Student: What is the target, and how does the starting design sit on it?

Tutor: The target is YukD, a protein of the WXG100 secretion system from Eubacteriales, possibly just one domain of it. The binder is a nanobody. All structures and binding outcomes here are computed rather than measured.

Student: These are the sequences, numbered sequentially rather than by an antibody scheme.

Target: MNEEKIIMTLHIHKTNQYVDIEVPLNISANELIYSLCKGYHLDIDLNDISQRHLKTENPIALLKGDKLISEFNLRDGTKINYTR

Starting nanobody: QVQLQQSGGGLVQAGGSLRLSCAASGRTSRILLDGWFRQAPGKEREFVGGIIRALRLTTYADSVRGRFTISRDDAKATVYLQMNSLKPEDTAVYYCATEVRDESSPEFKFPFIWGQGTQVTVSS

Tutor: The nanobody mainly covers a helical stretch of the target. In CDR1, its Leu32 rests on target Glu31 and Tyr34. In CDR2, Ile52, Leu55 and Leu57 cover target Ser35, Leu36, Lys38, Gly39 and Tyr40. In CDR3, Glu99 hydrogen-bonds to target Tyr34 and forms a salt bridge with Lys38. Binder Phe110 also lies against that tyrosine, while Phe108 meets target Asn30, Leu46 and Arg52.

Student: Each round makes replacements in the parent sequence, the best nanobody so far. What do Ile52Tyr and Phe108Lys do?

Tutor: The variant underperforms in silico. Binder Tyr52 trades target Ser35 for Tyr34, and the pose shifts. Lys108 gains a salt bridge with target Asp66 and a backbone hydrogen bond to Arg52, but gives up the ring's packing, which the new bonds may not repay.

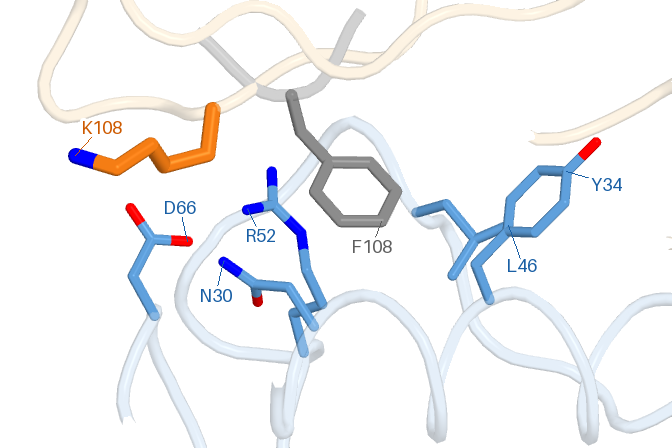
Phe108Lys near target Asn30, Leu46, Arg52 and Asp66, with the old side chain gray, the new one orange and target residues blue. In every panel, a dashed line is a polar contact in that particular model; only those that persist from model to model count as bonds in the text.

Student: What about Ile52Val, Arg56Asn and Glu107Gly?

Tutor: This one is predicted to bind more tightly and becomes the parent sequence. Binder Val52 keeps the packing on target Ser35 and Lys38. Neutral Asn56 removes a positive charge near target Lys5, plausibly easing repulsion. Gly107 only brushes target Asp66, and binder Thr59 gains a hydrogen bond to target His41. No replacement can be credited alone.

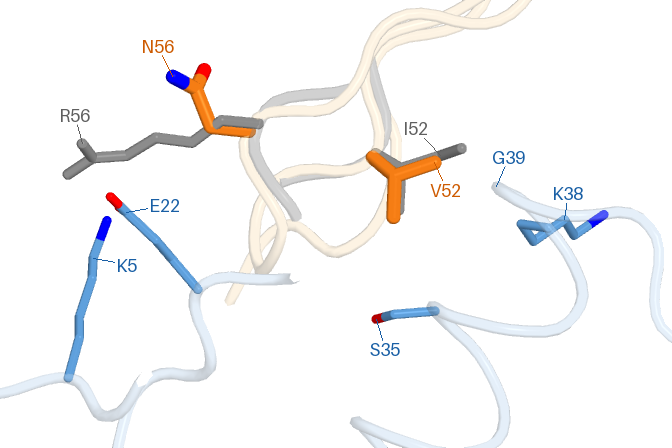
Ile52Val and Arg56Asn with target Lys5, Ser35 and Lys38.

Student: And Leu57Phe with Gly107Ile?

Tutor: Predicted binding is weaker. Binder Phe57 covers target Gly39 and Tyr40 as leucine does, and Ile107 finds no lasting partner. Some contacts appear elsewhere, but binder Val52 loses target Lys38 and the Thr59 hydrogen bond goes, so the added bulk may disturb the fit.

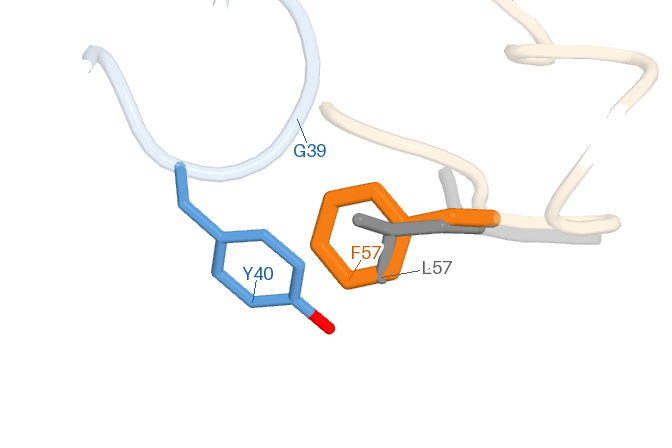
Leu57Phe beside target Gly39 and Tyr40.

Student: How do Leu55Gly, Leu57Phe and Phe108Tyr fare?

Tutor: They underperform badly in silico, with no reliable pose. Glycine removes the side chain that covers target Ser35 and Leu36. That is a plausible cause, though the other replacements could contribute.

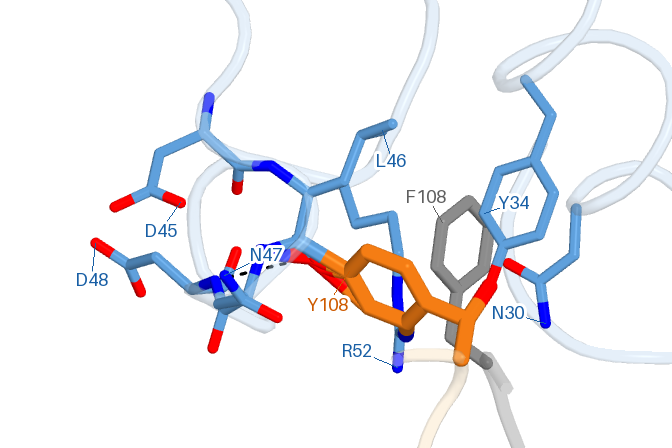
Phe108Tyr with target Asn30, Tyr34, Leu46 and Arg52.

Student: What if Phe108Tyr comes with Leu33Phe?

Tutor: That pair outperforms the parent sequence in silico and is carried forward. In CDR1, Leu33 only grazes target Tyr34, whereas Phe33 lies against Lys38, whose long carbon chain suits a ring. Binder Tyr108 keeps target Asn30, Tyr34 and Arg52 but leaves Leu46. Evidently this tyrosine is tolerated, which points to the CDR2 replacements in the previous round.

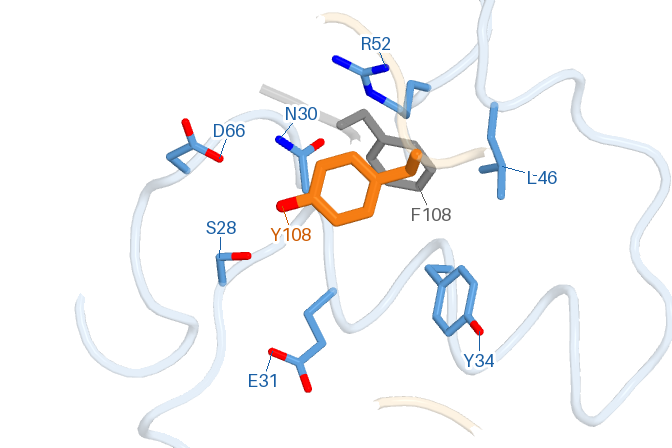
Phe108Tyr among target Asn30, Glu31, Tyr34 and Arg52.

Student: What comes of Leu32Phe, Leu57Tyr and Gly107Ile?

Tutor: Binding is predicted to be much weaker. Binder Phe32 keeps target Glu31 and Tyr34 and adds Ser35, Tyr57 stays on target Gly39 and Tyr40, and Ile107 hardly touches anything. These contacts do not explain the drop.

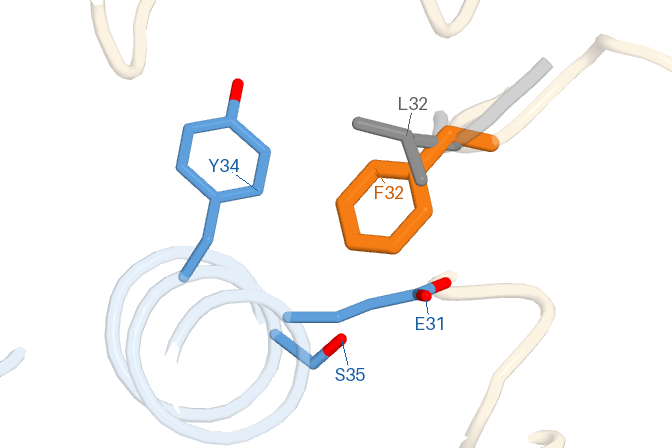
Leu32Phe beside target Glu31, Tyr34 and Ser35.

Student: And Val52Glu with Glu99Met?

Tutor: The design falls far behind in silico, and its placement is uncertain. Methionine cannot reproduce binder Glu99's salt bridge with target Lys38 or its hydrogen bond to Tyr34. Glu52 puts a charge where valine packs, and moving the acid there apparently does not compensate.

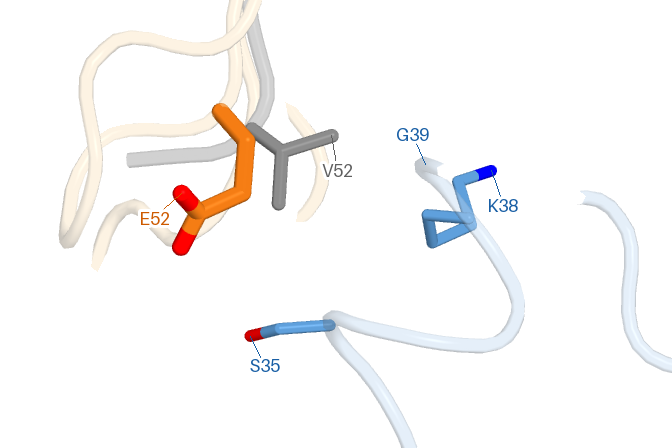
Val52Glu laid onto the parent's pose, near target Ser35, Lys38 and Gly39.

Student: How about Leu32Arg and Ala54Phe?

Tutor: This variant is predicted to bind more weakly. Binder Phe54 packs against target Ile27 and Glu31, which alanine only skims. Arg32 keeps target Tyr34 but loses Glu31, forming no salt bridge despite the opposite charge. Binder Arg101 also loses its bridge to that glutamate.

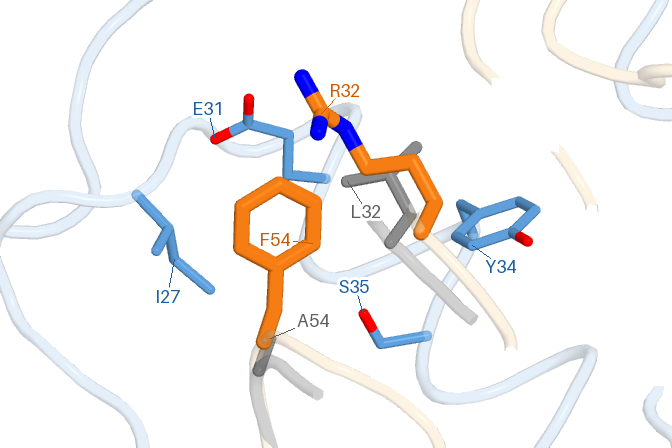
Ala54Phe and Leu32Arg with target Ile27, Glu31 and Tyr34.

Student: What happens with Thr59Asp and Pro106Asp?

Tutor: They underperform in silico. Both binder positions are peripheral: residue 59 goes from grazing target Gly39 to grazing His41, and residue 106 loses a faint touch on target Arg52. Neither acid finds a salt bridge, and binder Leu57 slips off target Gly39, which may contribute.

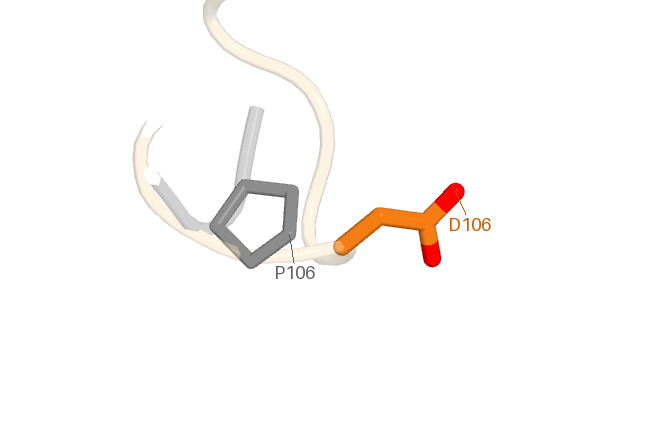
Pro106Asp, with no target residue close enough to draw.

Student: And Leu32Ile with Tyr108Phe?

Tutor: The prediction is weaker binding. Binder Ile32 holds target Tyr34 but not Glu31, and Phe108 holds target Asn30 and Tyr34 but not Arg52. Shifting a branch and removing a hydroxyl look conservative, yet together they seem to thin the packing.

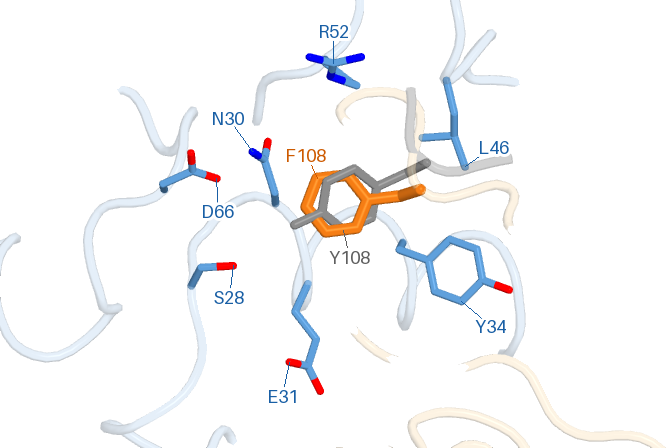
Tyr108Phe with target Asn30, Tyr34 and Arg52.

Student: What do Phe33Pro, Glu99Trp and Tyr108Ser give?

Tutor: Much weaker predicted binding, without a dependable pose. The binder loses the ring on target Lys38, the acid that pairs with that lysine, and the ring by target Asn30 and Arg52. Any of these losses could matter.

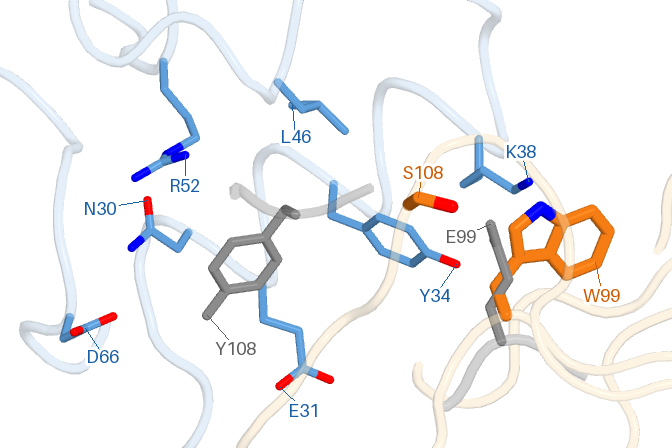
Tyr108Ser and Glu99Trp laid onto the parent's pose, with target Asn30, Tyr34, Lys38 and Arg52.

Student: How does Leu55Gln do alongside Phe112Asp?

Tutor: It underperforms by a wide margin in silico, and no clear pose emerges. Binder Phe112 only brushes target Lys38, whereas Leu55 sits on Ser35 and Leu36. As with glycine earlier, losing that hydrophobic cover is suspect, though Asp112 could also unsettle CDR3.

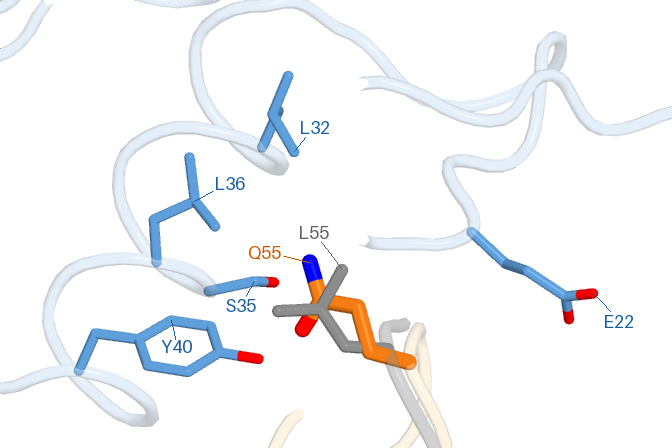
Leu55Gln laid onto the parent's pose, near target Leu32, Ser35 and Leu36.

Student: What about Phe33Leu, Pro106Leu and Tyr108Leu?

Tutor: The trio is expected to bind more weakly. Binder Leu33 still reaches target Lys38, and Leu106 makes no stable contact. Leu108 keeps target Arg52 but loses Asn30 and Tyr34, suggesting that leucine cannot span this surface as a ring does.

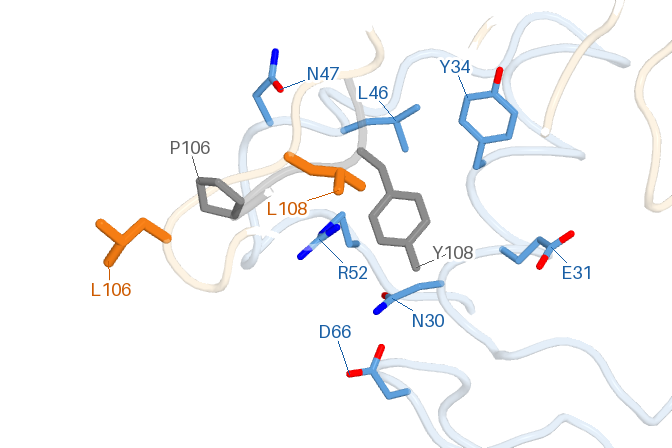
Tyr108Leu and Pro106Leu with target Asn30, Tyr34 and Arg52.

Student: And Lys109Ser with Pro111Tyr?

Tutor: They outperform the parent sequence in silico, and both are kept. Ser109 touches target Asn47 less than lysine does, and neither proline nor tyrosine at 111 makes steady contact. However, binder Tyr108 now hydrogen-bonds to the backbone of target Asn30 and Glu31, and Glu99 regains packing on target Tyr34, though Arg101 loses its salt bridge. The benefit may be indirect, through the shape of CDR3.

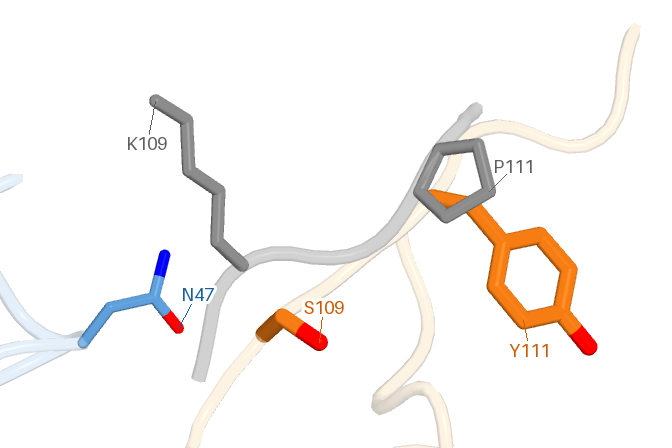
Lys109Ser and Pro111Tyr with target Asn47.

Student: What follows from Thr59Leu, Arg101Asn and Ser109Asn?

Tutor: Predicted binding is about unchanged, so the parent sequence stays. Binder Leu59 settles against target Gly39, while the asparagines lose faint contacts with target Asp66 and Asn47. Binder Tyr108 also loses its hydrogen bonds to the target backbone, so either gains offset losses or those bonds are not decisive.

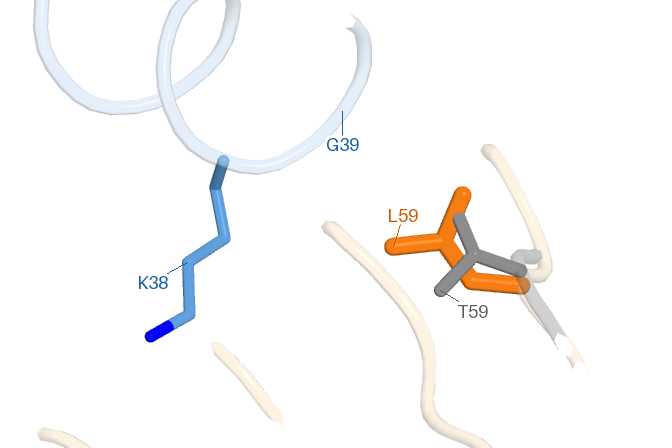
Thr59Leu beside target Lys38 and Gly39.

Student: How do Val52Ala and Phe110Ile compare?

Tutor: They are predicted to bind far more weakly. Binder Ala52 keeps target Ser35 but no longer reaches Lys38. Ile110 retains target Tyr34 and Leu46 and adds a backbone hydrogen bond to Asn47. Despite other new contacts, binder Leu32 loses target Glu31 and Tyr108 loses Asn30, so the smaller side chains may unseat their neighbors.

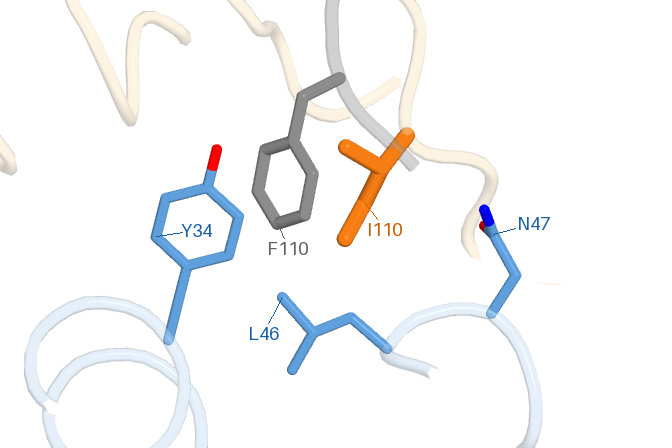
Phe110Ile with target Tyr34, Leu46 and Asn47.

Student: What about Leu55Thr, Glu99Met and Ser109Asp?

Tutor: This design strongly underperforms in silico and has no trustworthy pose. Threonine offers less hydrophobic surface to target Ser35 and Leu36, and methionine again removes the charge facing target Lys38. Binder residue 109, at the interface's edge, is a less obvious suspect.

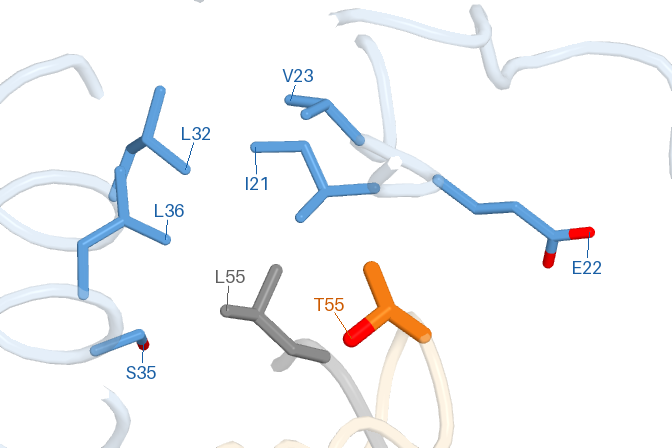
Leu55Thr laid onto the parent's pose, near target Leu32, Ser35 and Leu36.

Student: And Thr59Asn, Glu99Leu and Tyr108Phe?

Tutor: Predicted binding weakens sharply. Binder Leu99 still packs against target Tyr34 but loses the hydrogen bond and the Lys38 salt bridge. Phe108 loses its hold on target Asn30 and Glu31 and only skims Arg52. New hydrogen bonds from binder Asn59 to the backbone of target Lys38 and Gly39 apparently cannot make up for this.

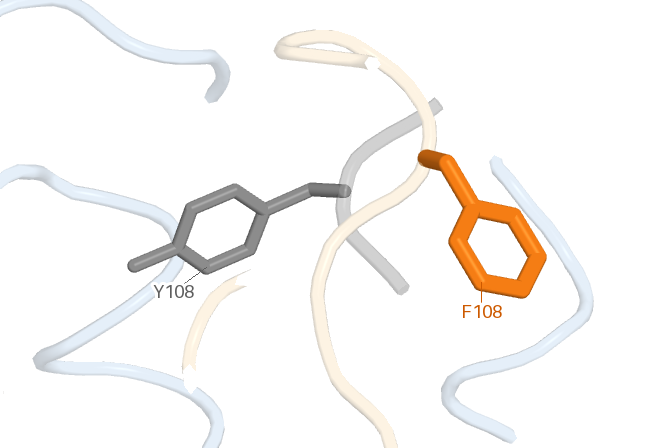
Tyr108Phe, with the old binder laid onto the new pose and no target residue close enough to draw.

Student: What do Val52Ser, Glu99Tyr and Tyr108Thr do?

Tutor: They underperform greatly in silico, leaving the pose unresolved. Serine offers less packing to target Ser35 and Lys38, tyrosine cannot form the salt bridge, and threonine probably lacks the reach of the ring at binder position 108.

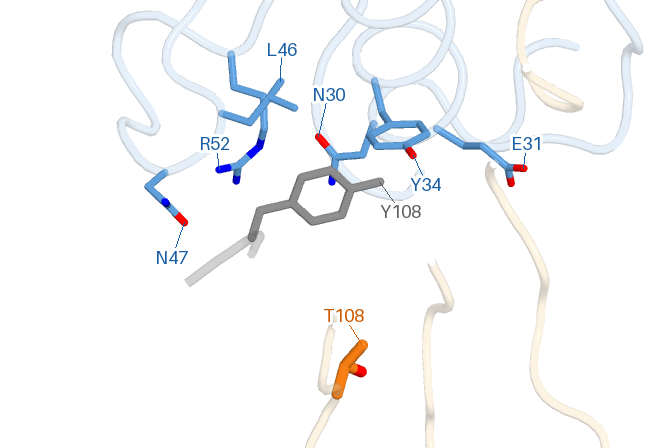
Tyr108Thr laid onto the parent's pose, with target Asn30, Glu31, Tyr34 and Arg52.

Student: Which design is best overall?

Tutor: The one carrying Leu33Phe, Ile52Val, Arg56Asn, Glu107Gly, Phe108Tyr, Lys109Ser and Pro111Tyr. It is predicted to bind far more tightly than the start, with a confidently modelled interface.

Final nanobody: QVQLQQSGGGLVQAGGSLRLSCAASGRTSRILFDGWFRQAPGKEREFVGGIVRALNLTTYADSVRGRFTISRDDAKATVYLQMNSLKPEDTAVYYCATEVRDESSPGYSFYFIWGQGTQVTVSS

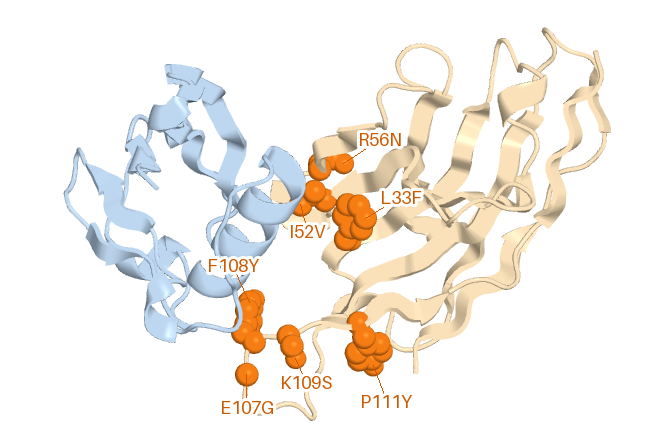
The final complex, with the target pale blue, the binder pale orange and side chains that differ from the start as orange spheres.

Student: So what does this target want from a binder?

Tutor: Since replacements always come in groups, each preference is an inference. The predictions favor hydrophobic cover along the target's helical face, with Glu99 bonding to target Tyr34 and Lys38. They favor Leu55 over target Ser35 and Leu36; every variant replacing Leu55 or Glu99 fares far worse in silico.

Around these, they favor binder Leu32 on target Glu31 and Tyr34, Phe33 on target Lys38, a branched hydrophobic residue such as Val52 on target Ser35 and Lys38, and Leu57 on target Gly39 and Tyr40. In CDR3 they favor rings: Tyr108 by target Asn30 and Arg52, and Phe110 on target Tyr34 and Leu46.

They disfavor removing the acid at binder position 99, small or polar residues at 52 and 55, aromatics at 57, losing the ring at 108, and possibly a positive charge near target Lys5.